The site examined here, on a DUF3617 domain-containing protein from Pseudomonadota, poses a mixed chemical problem. Its strands carry greasy side chains, many of them methionines, alongside polar threonines and charged groups. A binder has to cover nonpolar surface without stranding polar groups away from water. The binder here is a nanobody, and all its structures and binding effects are predicted by computation, not measured.

Target sequence: MKPRAMLILPIALPLATLAAAPPGPLILPGKWENRVEIIDVKMPGGPPGVAAAMRGRPTTVTSCITPQQAAMGPQAALNADKACRFLRYSAQGGRIASELVCTRPSGTMRMTSQGSYTPTSYAVTGTGVMTGKMRMTMTTKTTGRRIGGC

Starting nanobody: QVQLQESGGGLVQPGGSLRLSCAASGFTFSDYDMSWVRQAPEKGLEWVSTINSNGNIKYYKDSVKGRFTVSRDNAKNTLYLQMNSLKPEDAAQYYCARIEVFGGIVFLEGIDLRGQGTQVTVSS

Folding the sequences together gives this model.
């Protein structure tokens, strides 16, 4: 007597809908070019002209990332600023989410970022709030790209 | 009191090199990010470069990247700018300044320049 014809659940279908296995190394060590662009700044009651001077002029830095630094992950591998620390940081499945706090004599900045990475690139957008002697909100776009060996 | 004294400017031909120095006193130099800014006649202040307090992160205006190198010696309380491949548009009065950086963002607001600056002139 054969068993009742049970519905064959398409169990194999979930493999097609699941994210791929986590990528290998988060980012590769080497020479990286990083670019920060301020997209918008709002300074209610602030000095005239300051917000305009901050917009649209990207800052570019080139650095050599060691294997030890690369193991820290995208964005985080490039944070050597002792005044800044991550309150939250995750980088997995090609996605970045972070929350950074920087404290200086003039104030505190809290930046929330999200974006994506590959072993040779990353891109995040951020929303920042500055408090203290200066009060402002800002949005930023940051990209990093491996450009070679050191 | 905070004092900053720039030196090393001069007249060079296009393509030439200069090394600027800034002697700092009156504060704990190694606690601060330091910046170079410049001002040409009839123009506002223009940010050039920033180095973080321990010297391991360096930021540059796009037009000077690859030509200028900022550095510091915290034991000597001195900031440097090595300027190579100078162009006529680099001619300006150069100042060092305490300008704070937050996560790669350079703020110029409220800058208080404490030195007289050093003149860089580029002409044939």
């Amino acid at each position: 007597m054969k068993p009742r014809a049970m519905l064959i659940l398409p169990i194999a279908l979930p493999l097609a809908t699941l994210a791929a296995a986590p990528p290998g190394p988060l980012i590769l060590p080497g020479k990286w070019e990083n670019r920060v662009e301020i997209i918008d700044v709002k300074m209610p009651g602030g000095p005239p002209g300051v917000a305009a001077a901050m917009r649209g002029r990207p800052t570019t830095v080139t650095s050599c990332i060691t294997p030890q630094q690369a193991a820290m992950g995208p964005q985080a591998a490039l944070n050597a600023d002792k005044a800044c620390r991550f309150l939250r940081y995750s980088a997995q499945g090609g996605r970045i989410a972070s929350e950074l706090v920087c404290t200086r004599p003039s104030g505190t900045m809290r930046m929330t970022s999200q974006g994506s990475y590959t072993p040779t690139s990353y891109a995040v957008t951020g929303t920042g709030v500055m408090t203290g002697k200066m009060r402002m909100t800002m949005t930023t776009k940051t990209t990093g790209r491996r450009i070679g060996g050191c | 009191q905070v004092q900053l004294q720039e030196s090393g400017g001069g007249l060079v031909q296009p393509g030439g090199s200069l090394r600027l120095s800034c002697a700092a006193s009156g504060f704990t130099f190694s606690d601060y990010d330091m910046s170079w800014v410049r001002q040409a006649p009839e123009k506002g202040l223009e940010w050039v470069s920033t180095i973080n307090s321990n010297g391991n992160i360096k930021y540059y205006k796009d037009s000077v990247k690859g030509r200028f190198t900022v550095s510091r010696d915290n034991a000597k309380n001195t900031l440097y700018l090595q300027m190579n491949s100078l162009k006529p548009e680099d001619a300006a009065q150069y100042y060092c300044a305490r300008i704070e950086v937050f996560g790669g963002i350079v703020f110029l607001e409220g800058i208080d320049l404490r030195g007289q600056g050093t003149q860089v002139t580029v002409s044939s």

Residues are numbered sequentially along each chain, not by an antibody scheme. Each variant is compared with the working design, the best one so far.

## Position 58

The first variant has leucine in place of Lys58, a CDR2 residue that only grazes the target's Val61. Predicted binding is stronger, and the mutation enters the working design.

Leu58 makes a backbone-to-backbone hydrogen bond with target Thr62. Elsewhere, binder Asp62 gains a salt bridge to target Arg35, and binder Leu108 meets target Arg57. Since the new bond at position 58 uses the main chain, leucine probably helps indirectly, by letting this segment settle against the target strand.

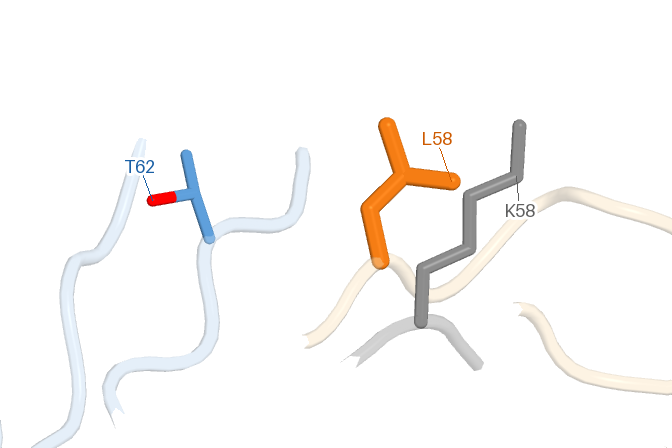
Leucine (orange) in place of Lys58 (gray), with the target's Thr62 (blue). In every panel, a dashed line is a polar contact in that particular model; a bond that most other predictions lack is treated as absent in the text.

## Position 104

In CDR3, tyrosine goes in place of Gly104, which lightly brushes target Val36 and Thr59. Predicted affinity is far lower, so glycine stays.

The variant has no reliably modelled binding position. The loop may need glycine's backbone freedom, or it may lack room for a ring.

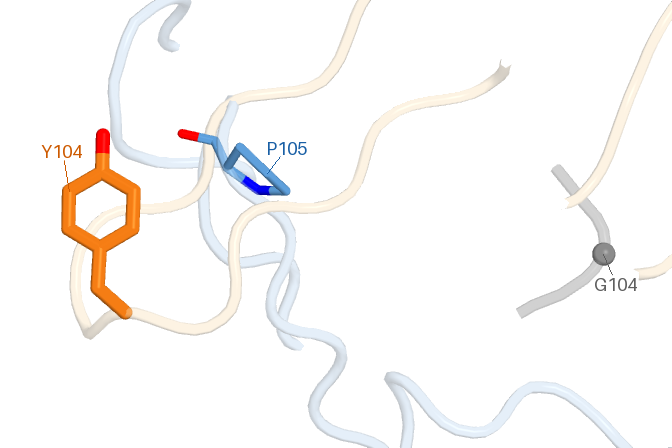
Tyrosine in place of Gly104, overlaid on the earlier design's pose, with target Pro105.

## Position 99

Glutamine in place of Ile99 changes a CDR3 residue that has no consistent contact with the target. The modelled interface improves, and Gln99 is carried forward.

Glutamine finds no lasting partner on the target either, and binder Leu108 loses its contact with target Arg57. The contacts do not explain the gain, though an effect on the loop's own shape is possible.

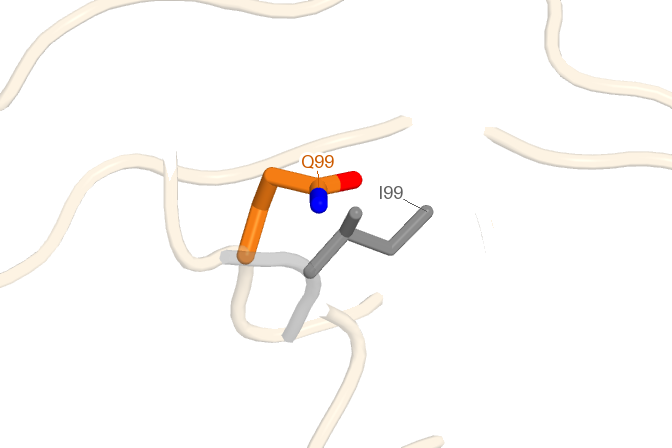
Glutamine in place of Ile99, with no target residue near enough to draw.

## Position 101

This variant carries glutamate in place of Val101, whose backbone hydrogen-bonds to target Arg104. The mutation is predicted to diminish binding sharply and is dropped.

No dependable complex emerges. An acid near arginine looks attractive, but target Asp81 and binder Asp33 are also in this region, so another negative charge may be repelled.

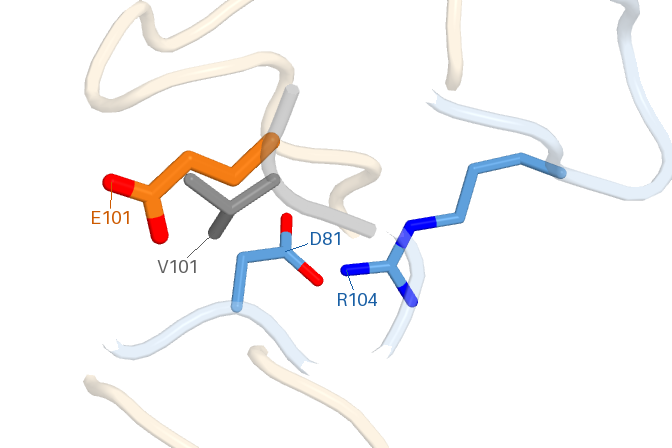
Glutamate in place of Val101, with target Asp81 and Arg104.

## Position 33

In CDR1, leucine is tried in place of Asp33, which forms a salt bridge with target Arg104. Predicted binding is much weaker, and aspartate remains.

The prediction cannot place this variant with confidence. Leucine is branched like aspartate but uncharged, so the likely cost is leaving the arginine without this partner.

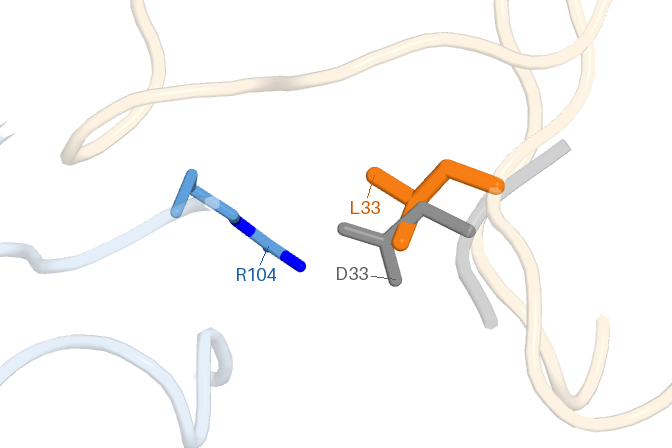
Leucine in place of Asp33, with target Arg104.

## Position 109

Alanine in place of Glu109 shortens a CDR3 side chain that rests against target Met134. The variant is far inferior by the score and is set aside.

Ala109 still touches that methionine, and binder Asp62 even gains a contact with target Pro58, so the contacts leave the loss unexplained. Glutamate's length or charge may support the loop.

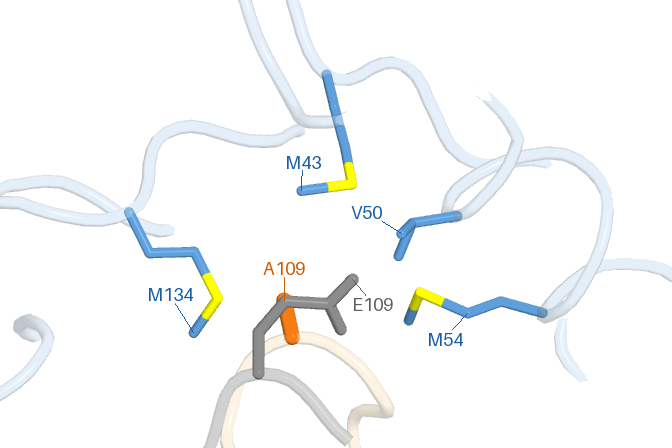
Alanine in place of Glu109, with target Met43, Val50, Met54 and Met134.

## Position 105

Here CDR3 has phenylalanine in place of Ile105, which only skims target Val36, Ile38, Met109, Met111, Met138 and Thr140. The mutation is predicted to boost binding and joins the working design.

Phe105 sits firmly against target Val36, Ile38, Met109, Met111 and Thr140. Binder Asp62 also picks up target Pro58, and binder Glu100 picks up target Pro105. The larger ring probably fills nonpolar space that isoleucine hardly reaches, and flexible methionines are well suited to moulding around an aromatic group.

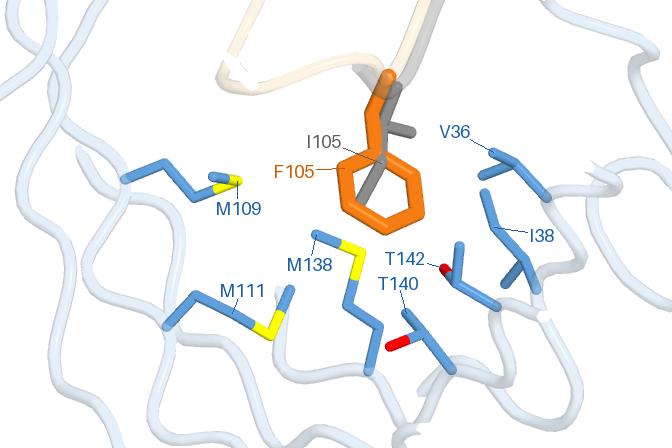
Phenylalanine in place of Ile105, with target residues including Val36, Ile38, Met109, Met111 and Thr140.

## Position 106

Next comes aspartate in place of Val106, a CDR3 residue with no persistent target contact. Predicted affinity is much lower, so valine is kept.

The bound arrangement is uncertain, leaving no contacts to interpret. A charge between binder Phe105 and Phe107 may be costly to bring near a greasy surface, or valine may help shape the loop.

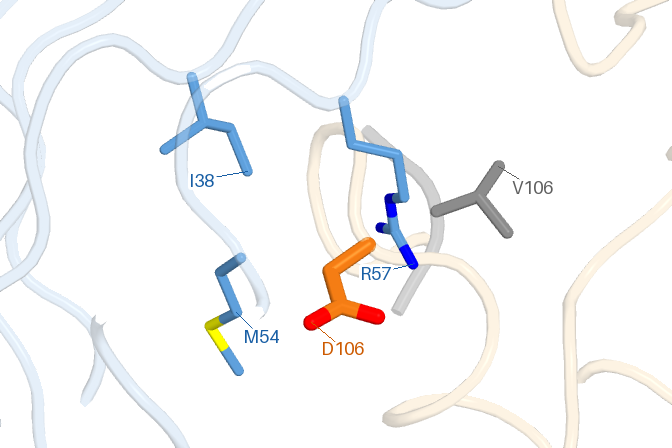
Aspartate in place of Val106, overlaid on the earlier design's pose, with target Ile38, Met54 and Arg57.

## Position 109 with glycine

Glycine in place of Glu109 removes the side chain from a residue that contacts target Met134. The modelled interface deteriorates severely, and Glu109 stays.

No trustworthy pose is found. Glycine may loosen the loop, but alanine also fares badly, so the loss of something glutamate supplies is the simpler inference.

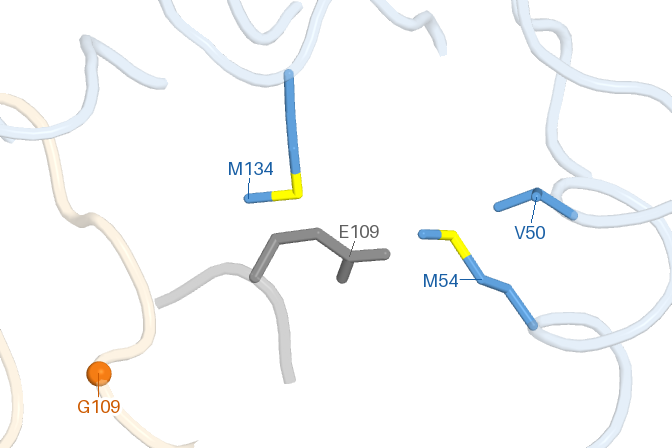
Glycine in place of Glu109, overlaid on the earlier design's pose, with target Val50, Met54 and Met134.

## Position 107

This variant puts tryptophan in place of Phe107, a CDR3 residue nestled among target Ile38, Met130, Met134, Met136 and Met138. Predicted binding is far weaker, and phenylalanine is retained.

Trp107 keeps the methionine contacts but loses target Ile38. Its bulkier ring, with a polar NH, probably fits this patch less well. Extra size helps only where there is suitable space to fill.

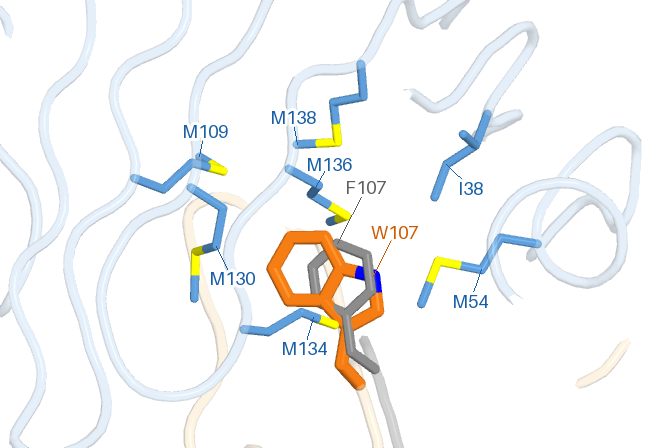
Tryptophan in place of Phe107, with target residues including Ile38, Met130, Met134, Met136 and Met138.

## Position 105 with serine

Serine goes in place of Phe105, whose ring lies against target Val36, Ile38, Met109, Met111 and Thr140. By the score, this variant is greatly inferior, so Phe105 remains.

Its placement on the target is unresolved. A small polar side chain presumably leaves the patch uncovered, consistent with the advantage of phenylalanine over isoleucine.

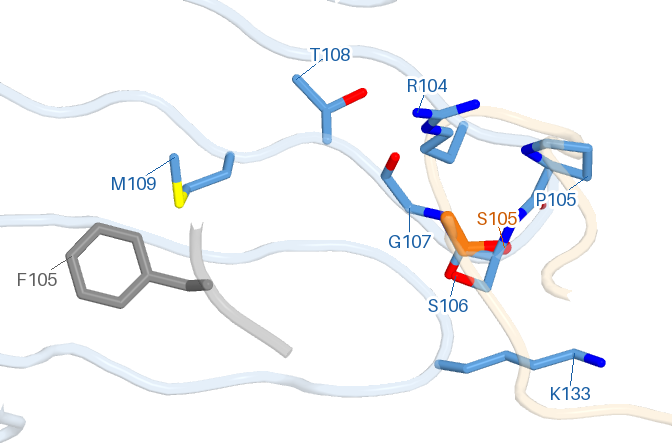
Serine in place of Phe105, overlaid on the earlier design's pose, with target residues Arg104 through Met109 and Lys133.

## Position 56

In CDR2, arginine stands in place of Asn56, which makes glancing contact with target Thr62, Ser63 and Cys64. The mutation is predicted to diminish binding greatly and is not kept.

Without a credible complex, the cause is unclear. A long, charged side chain may be hard to accommodate here, or asparagine may favor the local turn.

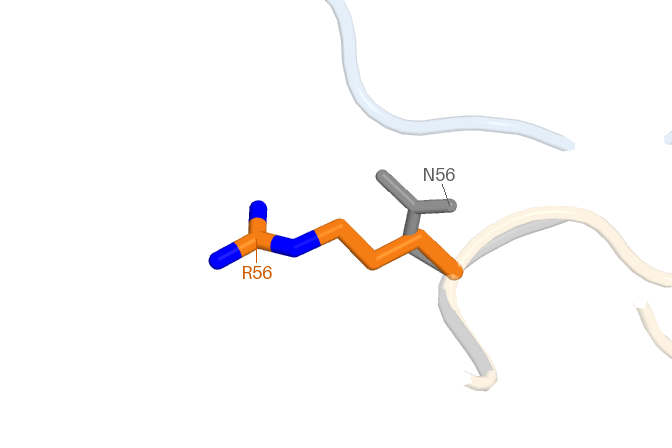
Arginine in place of Asn56, overlaid on the earlier design's pose, with no target residue near enough to draw.

## Position 33 with asparagine

Asparagine in place of Asp33 turns the acid paired with target Arg104 into an amide. Predicted affinity is far lower, and the working design is unchanged.

The model settles on no convincing pose. Asparagine preserves aspartate's size and can still hydrogen-bond, which suggests that the charge itself matters.

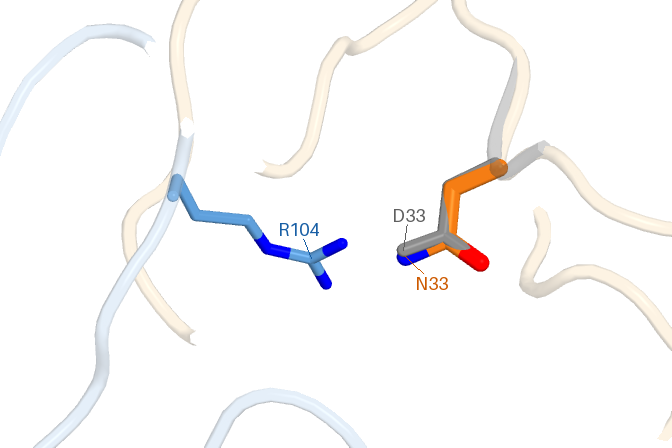
Asparagine in place of Asp33, overlaid on the earlier design's pose, with target Arg104.

## Position 33 with tryptophan

Tryptophan in place of Asp33 offers target Arg104 an aromatic ring instead of a salt bridge partner. The modelled interface deteriorates markedly, so Asp33 stays.

Trp33 merely grazes target Asp81, and the salt bridge is gone. Binder Glu100 also loses target Pro105, and binder Phe105 loses target Met109. Bulk may disturb the neighboring loop, but the missing charge is what all the replacements at this position share.

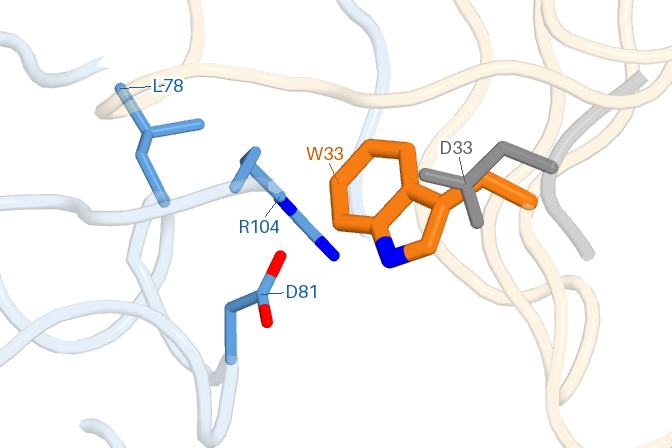
Tryptophan in place of Asp33, with target Leu78, Asp81 and Arg104.

## Position 59

This variant has valine in place of Tyr59, a CDR2 residue lying across target Thr59 and Val61. Predicted binding is much weaker, and tyrosine is kept.

Val59 touches the same residues, but the main-chain hydrogen bonds from binder Leu58 to target Thr62 and from binder Tyr60 to target Thr60 disappear. Binder Asp62 loses target Pro58, while binder Phe102 gains target Met134. The tyrosine ring probably holds this segment in position to pair with the target strand.

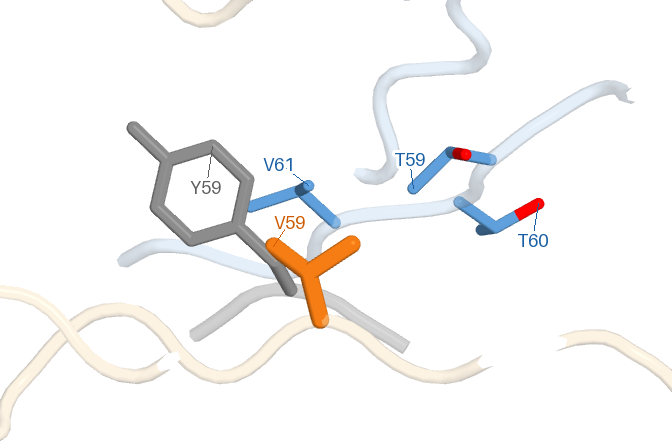
Valine in place of Tyr59, with target Thr59, Thr60 and Val61.

## The resulting design

The best design combines leucine in place of Lys58, glutamine in place of Ile99 and phenylalanine in place of Ile105. Its predicted binding is far stronger than that of the starting nanobody.

Final sequence: QVQLQESGGGLVQPGGSLRLSCAASGFTFSDYDMSWVRQAPEKGLEWVSTINSNGNILYYKDSVKGRFTVSRDNAKNTLYLQMNSLKPEDAAQYYCARQEVFGGFVFLEGIDLRGQGTQVTVSS

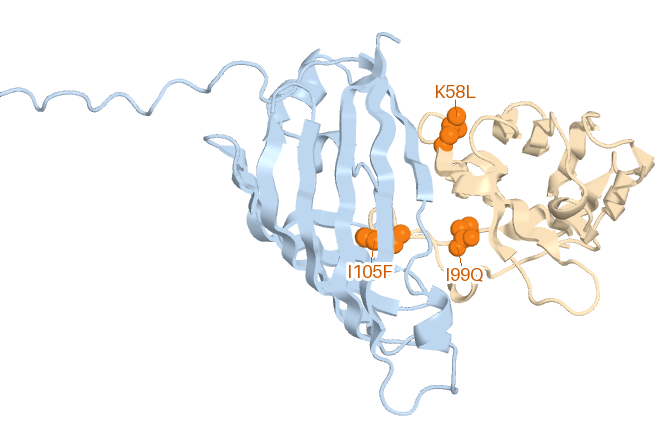
The whole final complex, with the target pale blue, the binder pale orange and the side chains that differ from the start as orange spheres.

## What this target wants

The predictions favor phenylalanines at binder positions 105 and 107, which join Phe102 in covering the methionine-rich surface. They also favor aspartate at binder position 33 to pair with target Arg104, which binder Glu100 and the Val101 backbone contact too.

Along the target strand from Thr59 to Thr62, the preferred binder has Leu58 and Tyr59, with backbone hydrogen bonds from Leu58 and Tyr60. Binder Asp62 and Lys65 add salt bridges to target Arg35 and Glu33, respectively, though no variant tests them directly. Binder Gln99 and Glu109 are favored for reasons the contacts do not reveal.

On the binder, the predictions argue against neutralizing Asp33, placing acids at 101 or 106, putting bulky side chains in place of Asn56 or Gly104, enlarging Phe107, and shrinking Tyr59, Phe105 or Glu109.